The binder covers a largely helical surface on an OmpH family outer membrane protein from Bacteroidota. Nonpolar side chains lie here among glutamines and charged residues, beside a short loop.

The target: MQRTLATLTFCAAALFATAQSREIKVVDTDAMRVSATKHTELVHKTVTLDADQRAKVQEVYMNYERQLDGLNQRFEIGGLSKEEREAEMAPQWASLERMVDEQLATILNPEQLGKWQEARR

The starting binder, a two-helix protein of 64 residues: QRRKTRKEELREMMEWFNQDFEQQLERLENQGDEDDSAVKKVLARFLREQHKSFQRFIRRLLRR

Predicted starting complex, target first:
């Protein structure tokens, strides 16, 4: 009976498929878009981006927001004090900011990059 | 209905995160033909560094 065989196969596959599906899901939010736009706007006000550069910088800061959210989810482990969690995350925040700086350096021309770095101290 | 120990939970979390990081790295590297390849290479390096840092962190928690 074809229906009986198909039912048994489907039930076994369905049970097996549900066992191992866990993942961190970072979903773009309006708050992330607002934050990325604010960061992009600051760069633009500082160095005057063209349209192509503005789109690329916007995507850099969207990726920054996604990585920051993923980092926060990974370090929300129960049993850590706020102080312990912040101490573990501080070098990761610094690494994330360095990533953004390196990505911007691939987008900005040398004059723009110099202005940006001077504005940031 | 057995409750997992804290160490069992941390080991499972680390295994899950390892699988997730490898999948994300594979997806990112397979997309490397776009115009923004330099930006994506910086991101891939960052993801690898974050993965190693998180593994060290969890291993420290497991030793407590």
């Amino acid at each position: 009976m074809q229906r009986t065989l198909a039912t048994l196969t489907f039930c076994a596959a369905a049970l097996f498929a549900t066992a191992q599906s866990r993942e961190i899901k970072v979903v773009d939010t309006d708050a992330m878009r607002v934050s990325a736009t604010k960061h992009t706007e600051l760069v633009h006000k500082t160095v005057t981006l063209d349209a192509d550069q503005r789109a690329k910088v916007q995507e850099v800061y969207m990726n920054y927001e996604r990585q920051l959210d993923g980092l926060n989810q990974r370090f929300e482990i129960g049993g850590l004090s706020k102080e312990e969690r912040e101490a573990e995350m501080a070098p990761q925040w610094a690494s994330l900011e360095r990533m953004v700086d390196e990505q911007l350096a691939t987008i900005l021309n040398p004059e723009q990059l110099g202005k940006w770095q001077e504005a940031r101290r | 209905q057995r409750r997992k120990t804290r160490k069992e939970e941390l080991r499972e979390m680390m295994e899950w995160f390892n699988q997730d990081f490898e999948q994300q790295l594979e997806r990112l590297e397979n997309q490397g033909d776009e115009d923004d390849s330099a930006v994506k290479k910086v991101l891939a390096r960052f993801l690898r560094e974050q993965h190693k840092s998180f593994q060290r962190f969890i291993r420290r928690l497991l030793r407590r």

Every structure and outcome here is predicted, not measured. Each mutant is built from the best design so far, the parent, and compared with it. Residues belong to the binder unless marked as the target's.

In helix 2, V39 rests against target Q103 and I107, and L43 grazes target N63 and M99; R27 in helix 1 has no lasting contact. Is predicted binding lost with R27E, V39I and L43Q? No, it's gained, and this mutant becomes the parent. The binder shifts, I39 keeps the valine's partners, and Q43 hydrogen bonds to target N63. An amide may suit that polar neighbour, though no edit is tested alone.

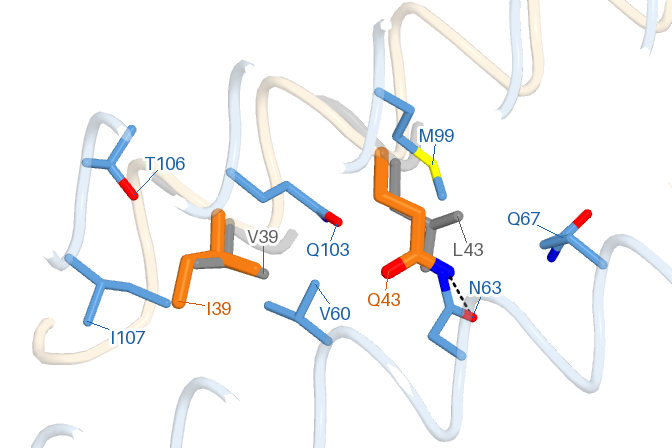
V39I and L43Q near target N63, Q103 and I107, with old side chains gray, new ones orange and target residues blue. Only one of the repeated predictions is pictured each time, with dashes for its possible hydrogen bonds; the description keeps to bonds found in a majority of the models.

V42 sits against target M99, E102 and Q103, R45 forms a salt bridge with target E102, and E49 hydrogen bonds to target S95; F21 has no regular partner. Do F21W, V42E, R45E and E49R tighten or loosen the modelled complex? Neither appreciably, so the parent stays. The bridge disappears, and E42 and R49 approach like charges, but a new salt bridge from D36 to target K56 may compensate.

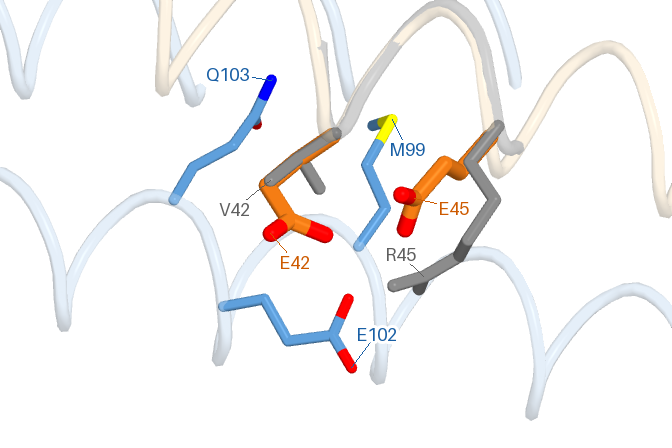
V42E and R45E beside target M99, E102 and Q103.

E12 in helix 1 brushes target R22, and L47 in helix 2 brushes target Q67. Is predicted binding lower or higher after E12R and L47A? Lower. Neither new residue holds a contact, and the shifted binder loses M13's contact with target I77. Charge repulsion at position 12 or lost bulk at 47 could be responsible.

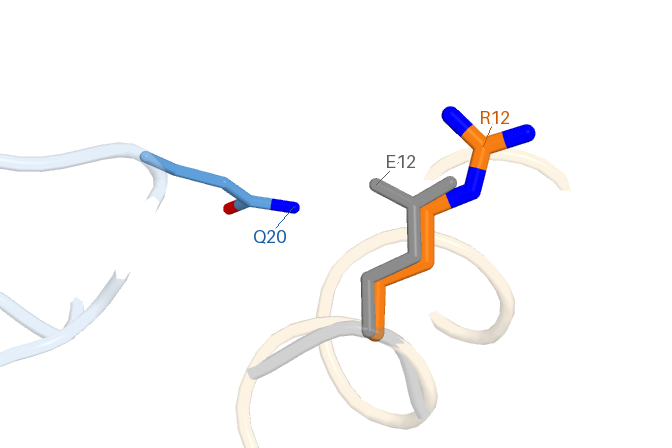
E12R and target Q20, with the old binder overlaid on the new pose.

F17 in helix 1 lies against target R74, while E49 bonds to target S95. Do F17Y and E49Y cost predicted binding? No, they improve it, and both carry forward. The tyrosines pack against those same partners as the binder shifts, and Q50 gains a hydrogen bond to target S95. The benefit may come from that resettling.

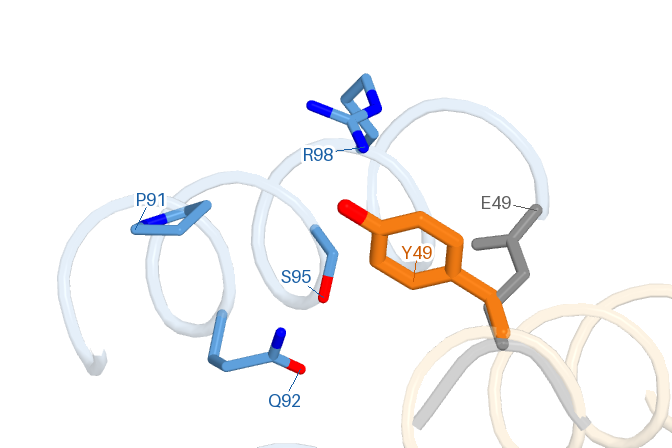
E49Y near target Q92, S95 and R98.

Q24 in helix 1 hydrogen bonds to target Q67, and F54 in helix 2 presses against target R74 and F75. In the model, do Q24R and F54L tighten or loosen the complex? They loosen it greatly. The binder docks differently, with R24 reaching target S35 and E65 and L54 skimming target H39 and L42. Either old residue may have helped anchor the earlier placement.

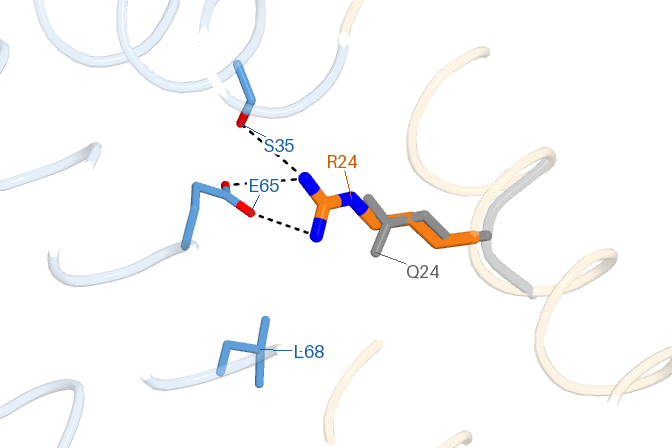
Q24R with target S35, E65 and L68, the old binder overlaid on the new pose.

V42 still meets target M99, E102 and Q103, and L47 grazes target Q67. Is expected binding lower or higher after V42I and L47I? Higher, giving a new parent. Both isoleucines keep their predecessors' partners, while a shift brings F21 onto target R74 and moves Q43's hydrogen bond to target Q103. The extra carbon at 42 may fill its space better.

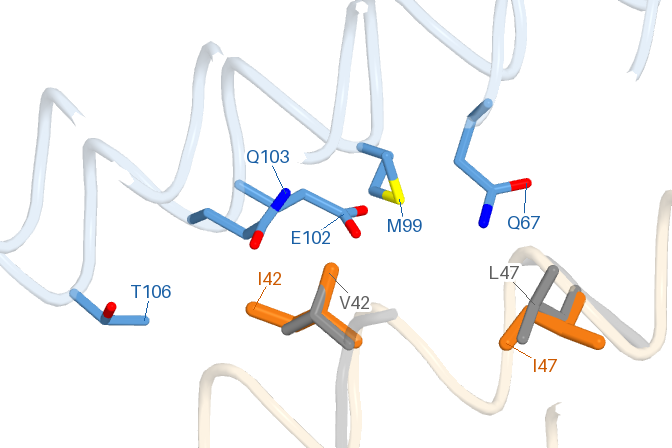
V42I and L47I with target Q67, M99, E102 and Q103.

Along helix 2, Q43 contacts target N63 and Q103, F54 meets target R74 and F75, I58 skims target I77, and R60 pairs with target E88. Is predicted binding lost with Q43R, F54I, I58V and R60Q? Yes, it falls sharply. The binder cannot be placed reliably, so there are no new contacts to explain why.

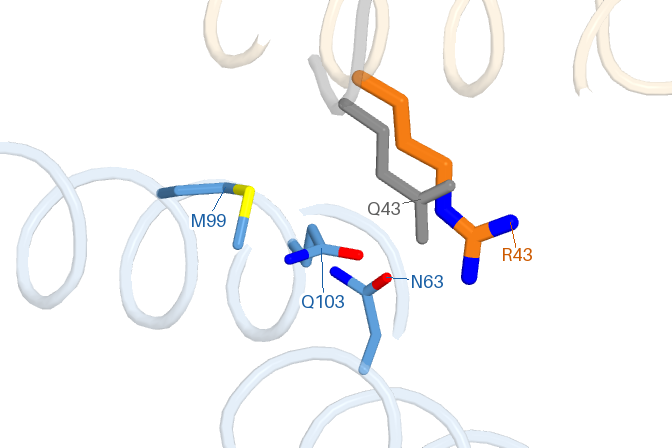
Q43R overlaid on the parent's pose, near target N63, M99 and Q103.

D36, in the connecting loop, just reaches target K56, while F54 rests on target R74 and F75. Do D36S and F54Q tighten or loosen the computed complex? They loosen it severely, leaving no dependable docking arrangement. Losing the ring seems a likelier cause than losing the faint loop contact.

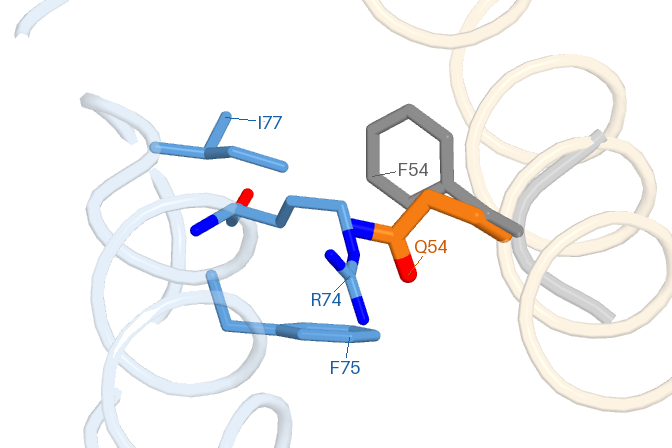
F54Q overlaid on the parent's pose, beside target R74, F75 and I77.

Y17 leans on target R74, S53 grazes target Q92, and the terminal R64 pairs with target E84. Is predicted binding lower or higher after Y17E, S53Y and R64E? Much lower. E17 gains a salt bridge to target R74 and Y53 a hydrogen bond to target E88, but E64 has no partner. These gains apparently cannot offset losses that include the ring at 17 and the terminal bridge.

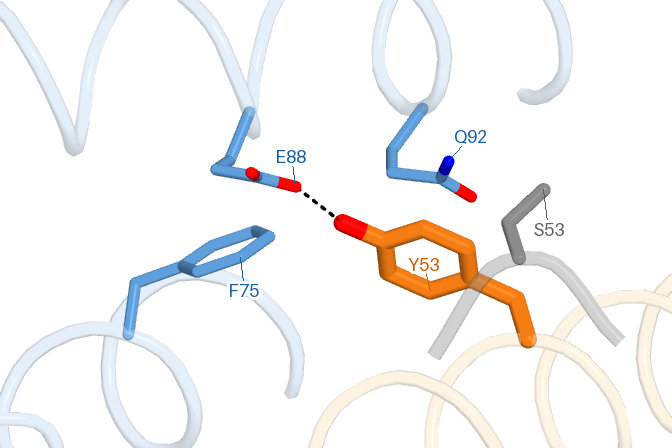
S53Y among target F75, E88 and Q92.

F21 and F54 both lie against target R74, R64 bridges to target E84, and K4 makes no steady contact. Does modelled binding suffer with K4L, F21L, F54L and R64E? Yes, heavily. L4, L21 and E64 hold no contacts, and L54 only brushes target R74. Flat rings can stack against arginine in a way leucine cannot, which may account for part of the drop.

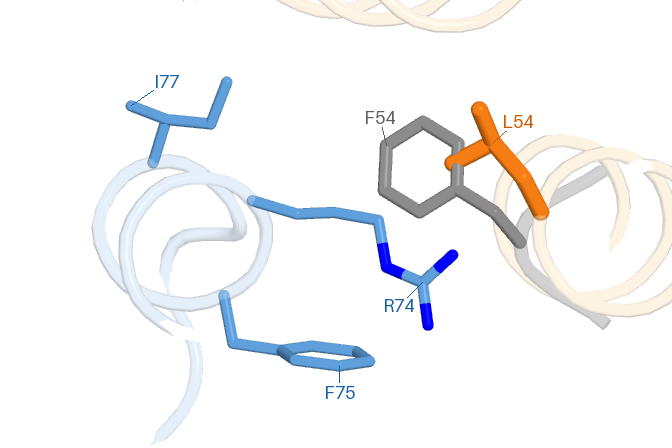
F54L beside target R74, F75 and I77.

Y17 and F54 also share target R74, while I39 touches target Q103 and I107. Do Y17L, I39Y and F54L tighten or loosen the predicted complex? They loosen it a great deal. L17 retains target R74, but L54 keeps only target F75 and Y39 only target Q103. Neighbouring A38 leaves target T106, suggesting that tyrosine fits awkwardly here.

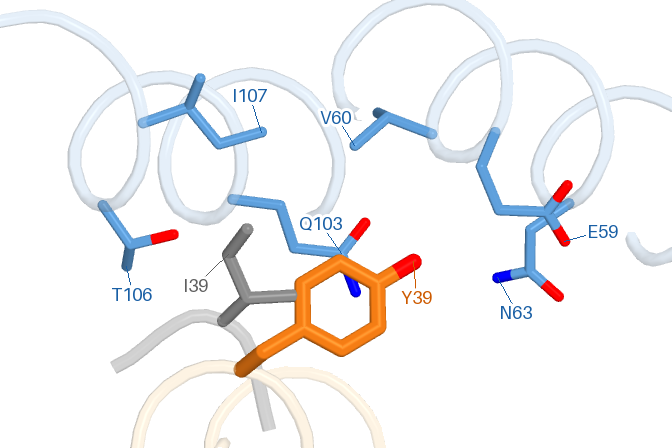
I39Y near target Q103, T106 and I107.

R6 hydrogen bonds to the backbone of target G78, W16 touches target F16, and F46 nestles among target Q67, S95, L96 and M99. Is computed binding lower or higher after R6E, W16F and F46Y? Far lower, with no trustworthy placement. The reversed charge, or a hydroxyl added in close quarters at 46, could be the cause.

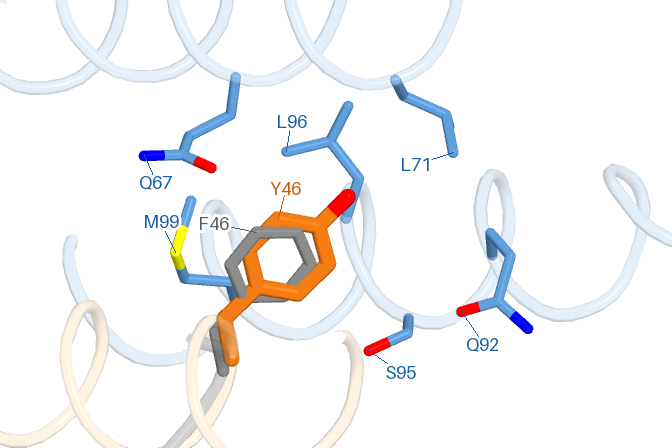
F46Y overlaid on the parent's pose, among target Q67, S95, L96 and M99.

M13 rests on target I77, W16 on target F16 and Y49 on target S95, while E12 now lacks a partner. Is predicted binding lost with E12D, M13L, W16F and Y49E? No, it's gained, and all four edits are kept. L13 meets target R22 and I77, the binder's F16 skims target A19 and R22, and D12 stays free. The restored E49 hydrogen bonds to target S95, and S53 to target Q92. Broader packing and polar pairing may both help.

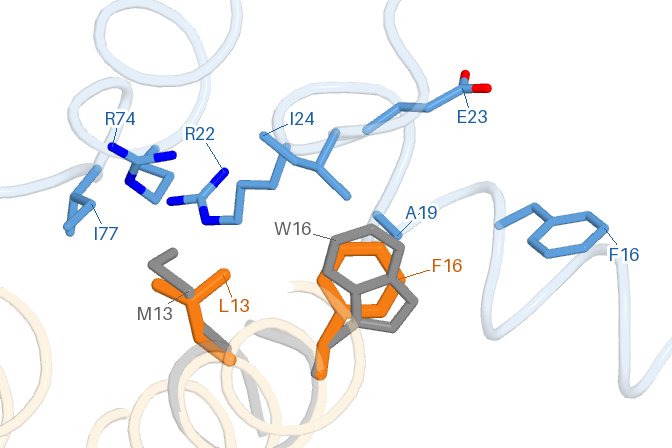
W16F and M13L near target F16, A19, R22 and I77.

The binder's F16 lightly touches target A19 and R22, and I42 fits against target M99, E102 and Q103. In the model, do F16E and I42S tighten or loosen the complex? They loosen it greatly. Yet E16 forms a salt bridge with target R22, and S42 hydrogen bonds to target E102 and the backbone of target M99. Such bonds compete with water and may not repay the lost bulk.

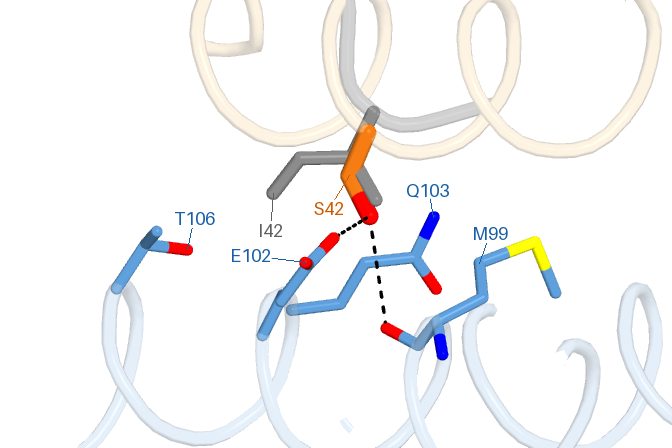
I42S beside target M99, E102 and Q103.

R45 pairs with target E102, and F54 covers target R74 and F75. Is expected binding lower or higher after R45Q and F54L? Lower. Q45 loses the bridge, while L54 keeps both partners. Since an earlier mutant tolerated losing that bridge, a poorer fit by leucine is plausible, though unproven.

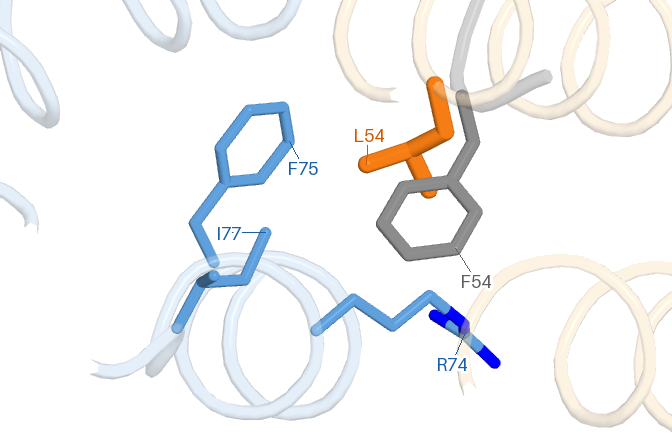
F54L with target R74, F75 and I77.

Q50 hydrogen bonds to target R74 and Q92, and S53 shares the latter. F57 lies against target F75, L80 and E88, and R64 pairs with target E84. Do Q50T, S53D, F57M and R64F cost predicted binding? Yes, it declines. T50 and D53 still bond to target Q92, but T50 misses target R74, M57 misses target F75, and F64 has no partner. Any of these losses could contribute.

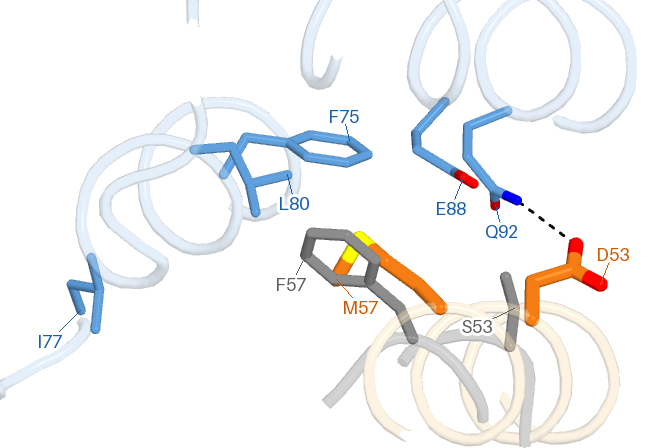
F57M and S53D among target F75, L80, E88 and Q92.

Q24 bonds to target Q67, while L28, a turn further along, has no lasting contact. Do Q24R and L28V tighten or loosen the modelled complex? They loosen it sharply. Neither new residue engages the target, and R6 and L13 lose their hold on its loop, suggesting that helix 1 sits less well.

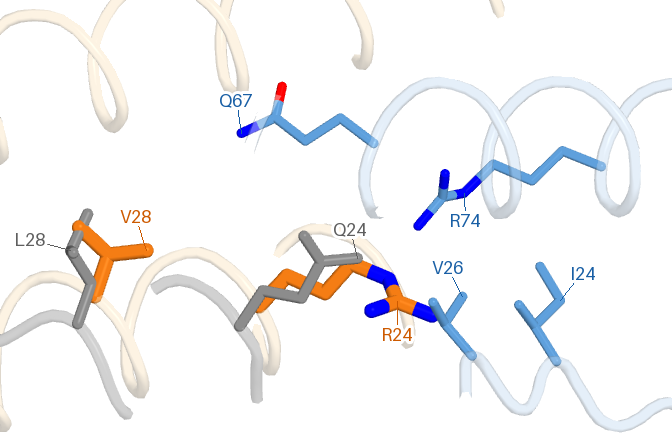
Q24R and L28V near target Q67 and R74.

The parent retains Q24 on target Q67 and F54 on target R74 and F75, with N30 unengaged. Is predicted binding lower or higher after Q24R, N30A and F54L? Lower. A30 stays free, and R24 keeps the hydrogen bond but approaches the positive charge of target R74, which L54 no longer packs against. Repulsion and reduced packing may both matter.

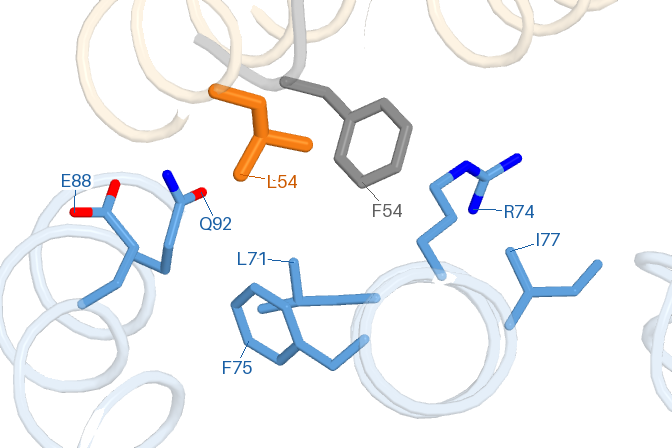
F54L near target L71, R74 and F75.

R45 bridges to target E102, and I58 grazes target I77. Is computed binding lost with R45I and I58L? Yes, it declines. L58 keeps the light contact, but I45 has none. The missing bridge is the visible loss, though its cost may depend on context, since the mutant carrying R45E held level.

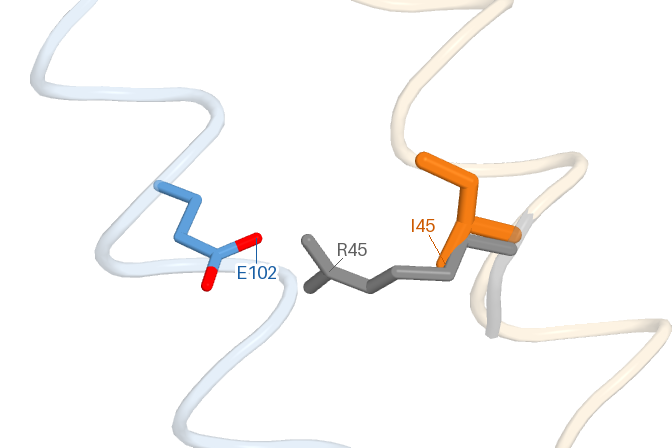
R45I beside target E102.

The best design is the mutant that adds E12D, M13L, W16F and Y49E, and it is predicted to bind far better than the start. It also inherits F17Y, R27E, V39I, V42I, L43Q and L47I, with position 49 back at its original glutamate.

Its sequence: QRRKTRKEELRDLMEFYNQDFEQQLEELENQGDEDDSAIKKIQARFIREQHKSFQRFIRRLLRR

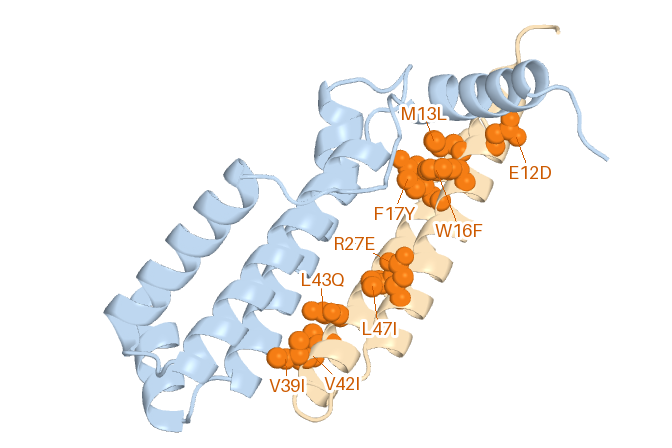
The final complex, with the target pale blue, the binder pale orange and side chains that differ from the start as orange spheres.

Because edits always come in groups, what this target wants at any single position is an inference. The predictions favor aromatic rings at 17, 21 and 54 around target R74, with F54 and F57 against target F75. Position 54 gives the most consistent signal, as every mutant replacing its phenylalanine fares worse. They also favor isoleucines at 39 and 42 and phenylalanine at 46 along the target's stretch from S95 to I107, plus a nonpolar side chain at 13 against target I77.

Around that packing, the favored design puts glutamines at 24, 43 and 50, hydrogen bonding side chains at 49 and 53, and R6 on the target's loop. Arginines at 45, 60 and 64 face target E102, E88 and E84. The predictions argue against arginine at 24, against shrinking 42 to serine, and against giving up the rings around target R74, even in exchange for a salt bridge.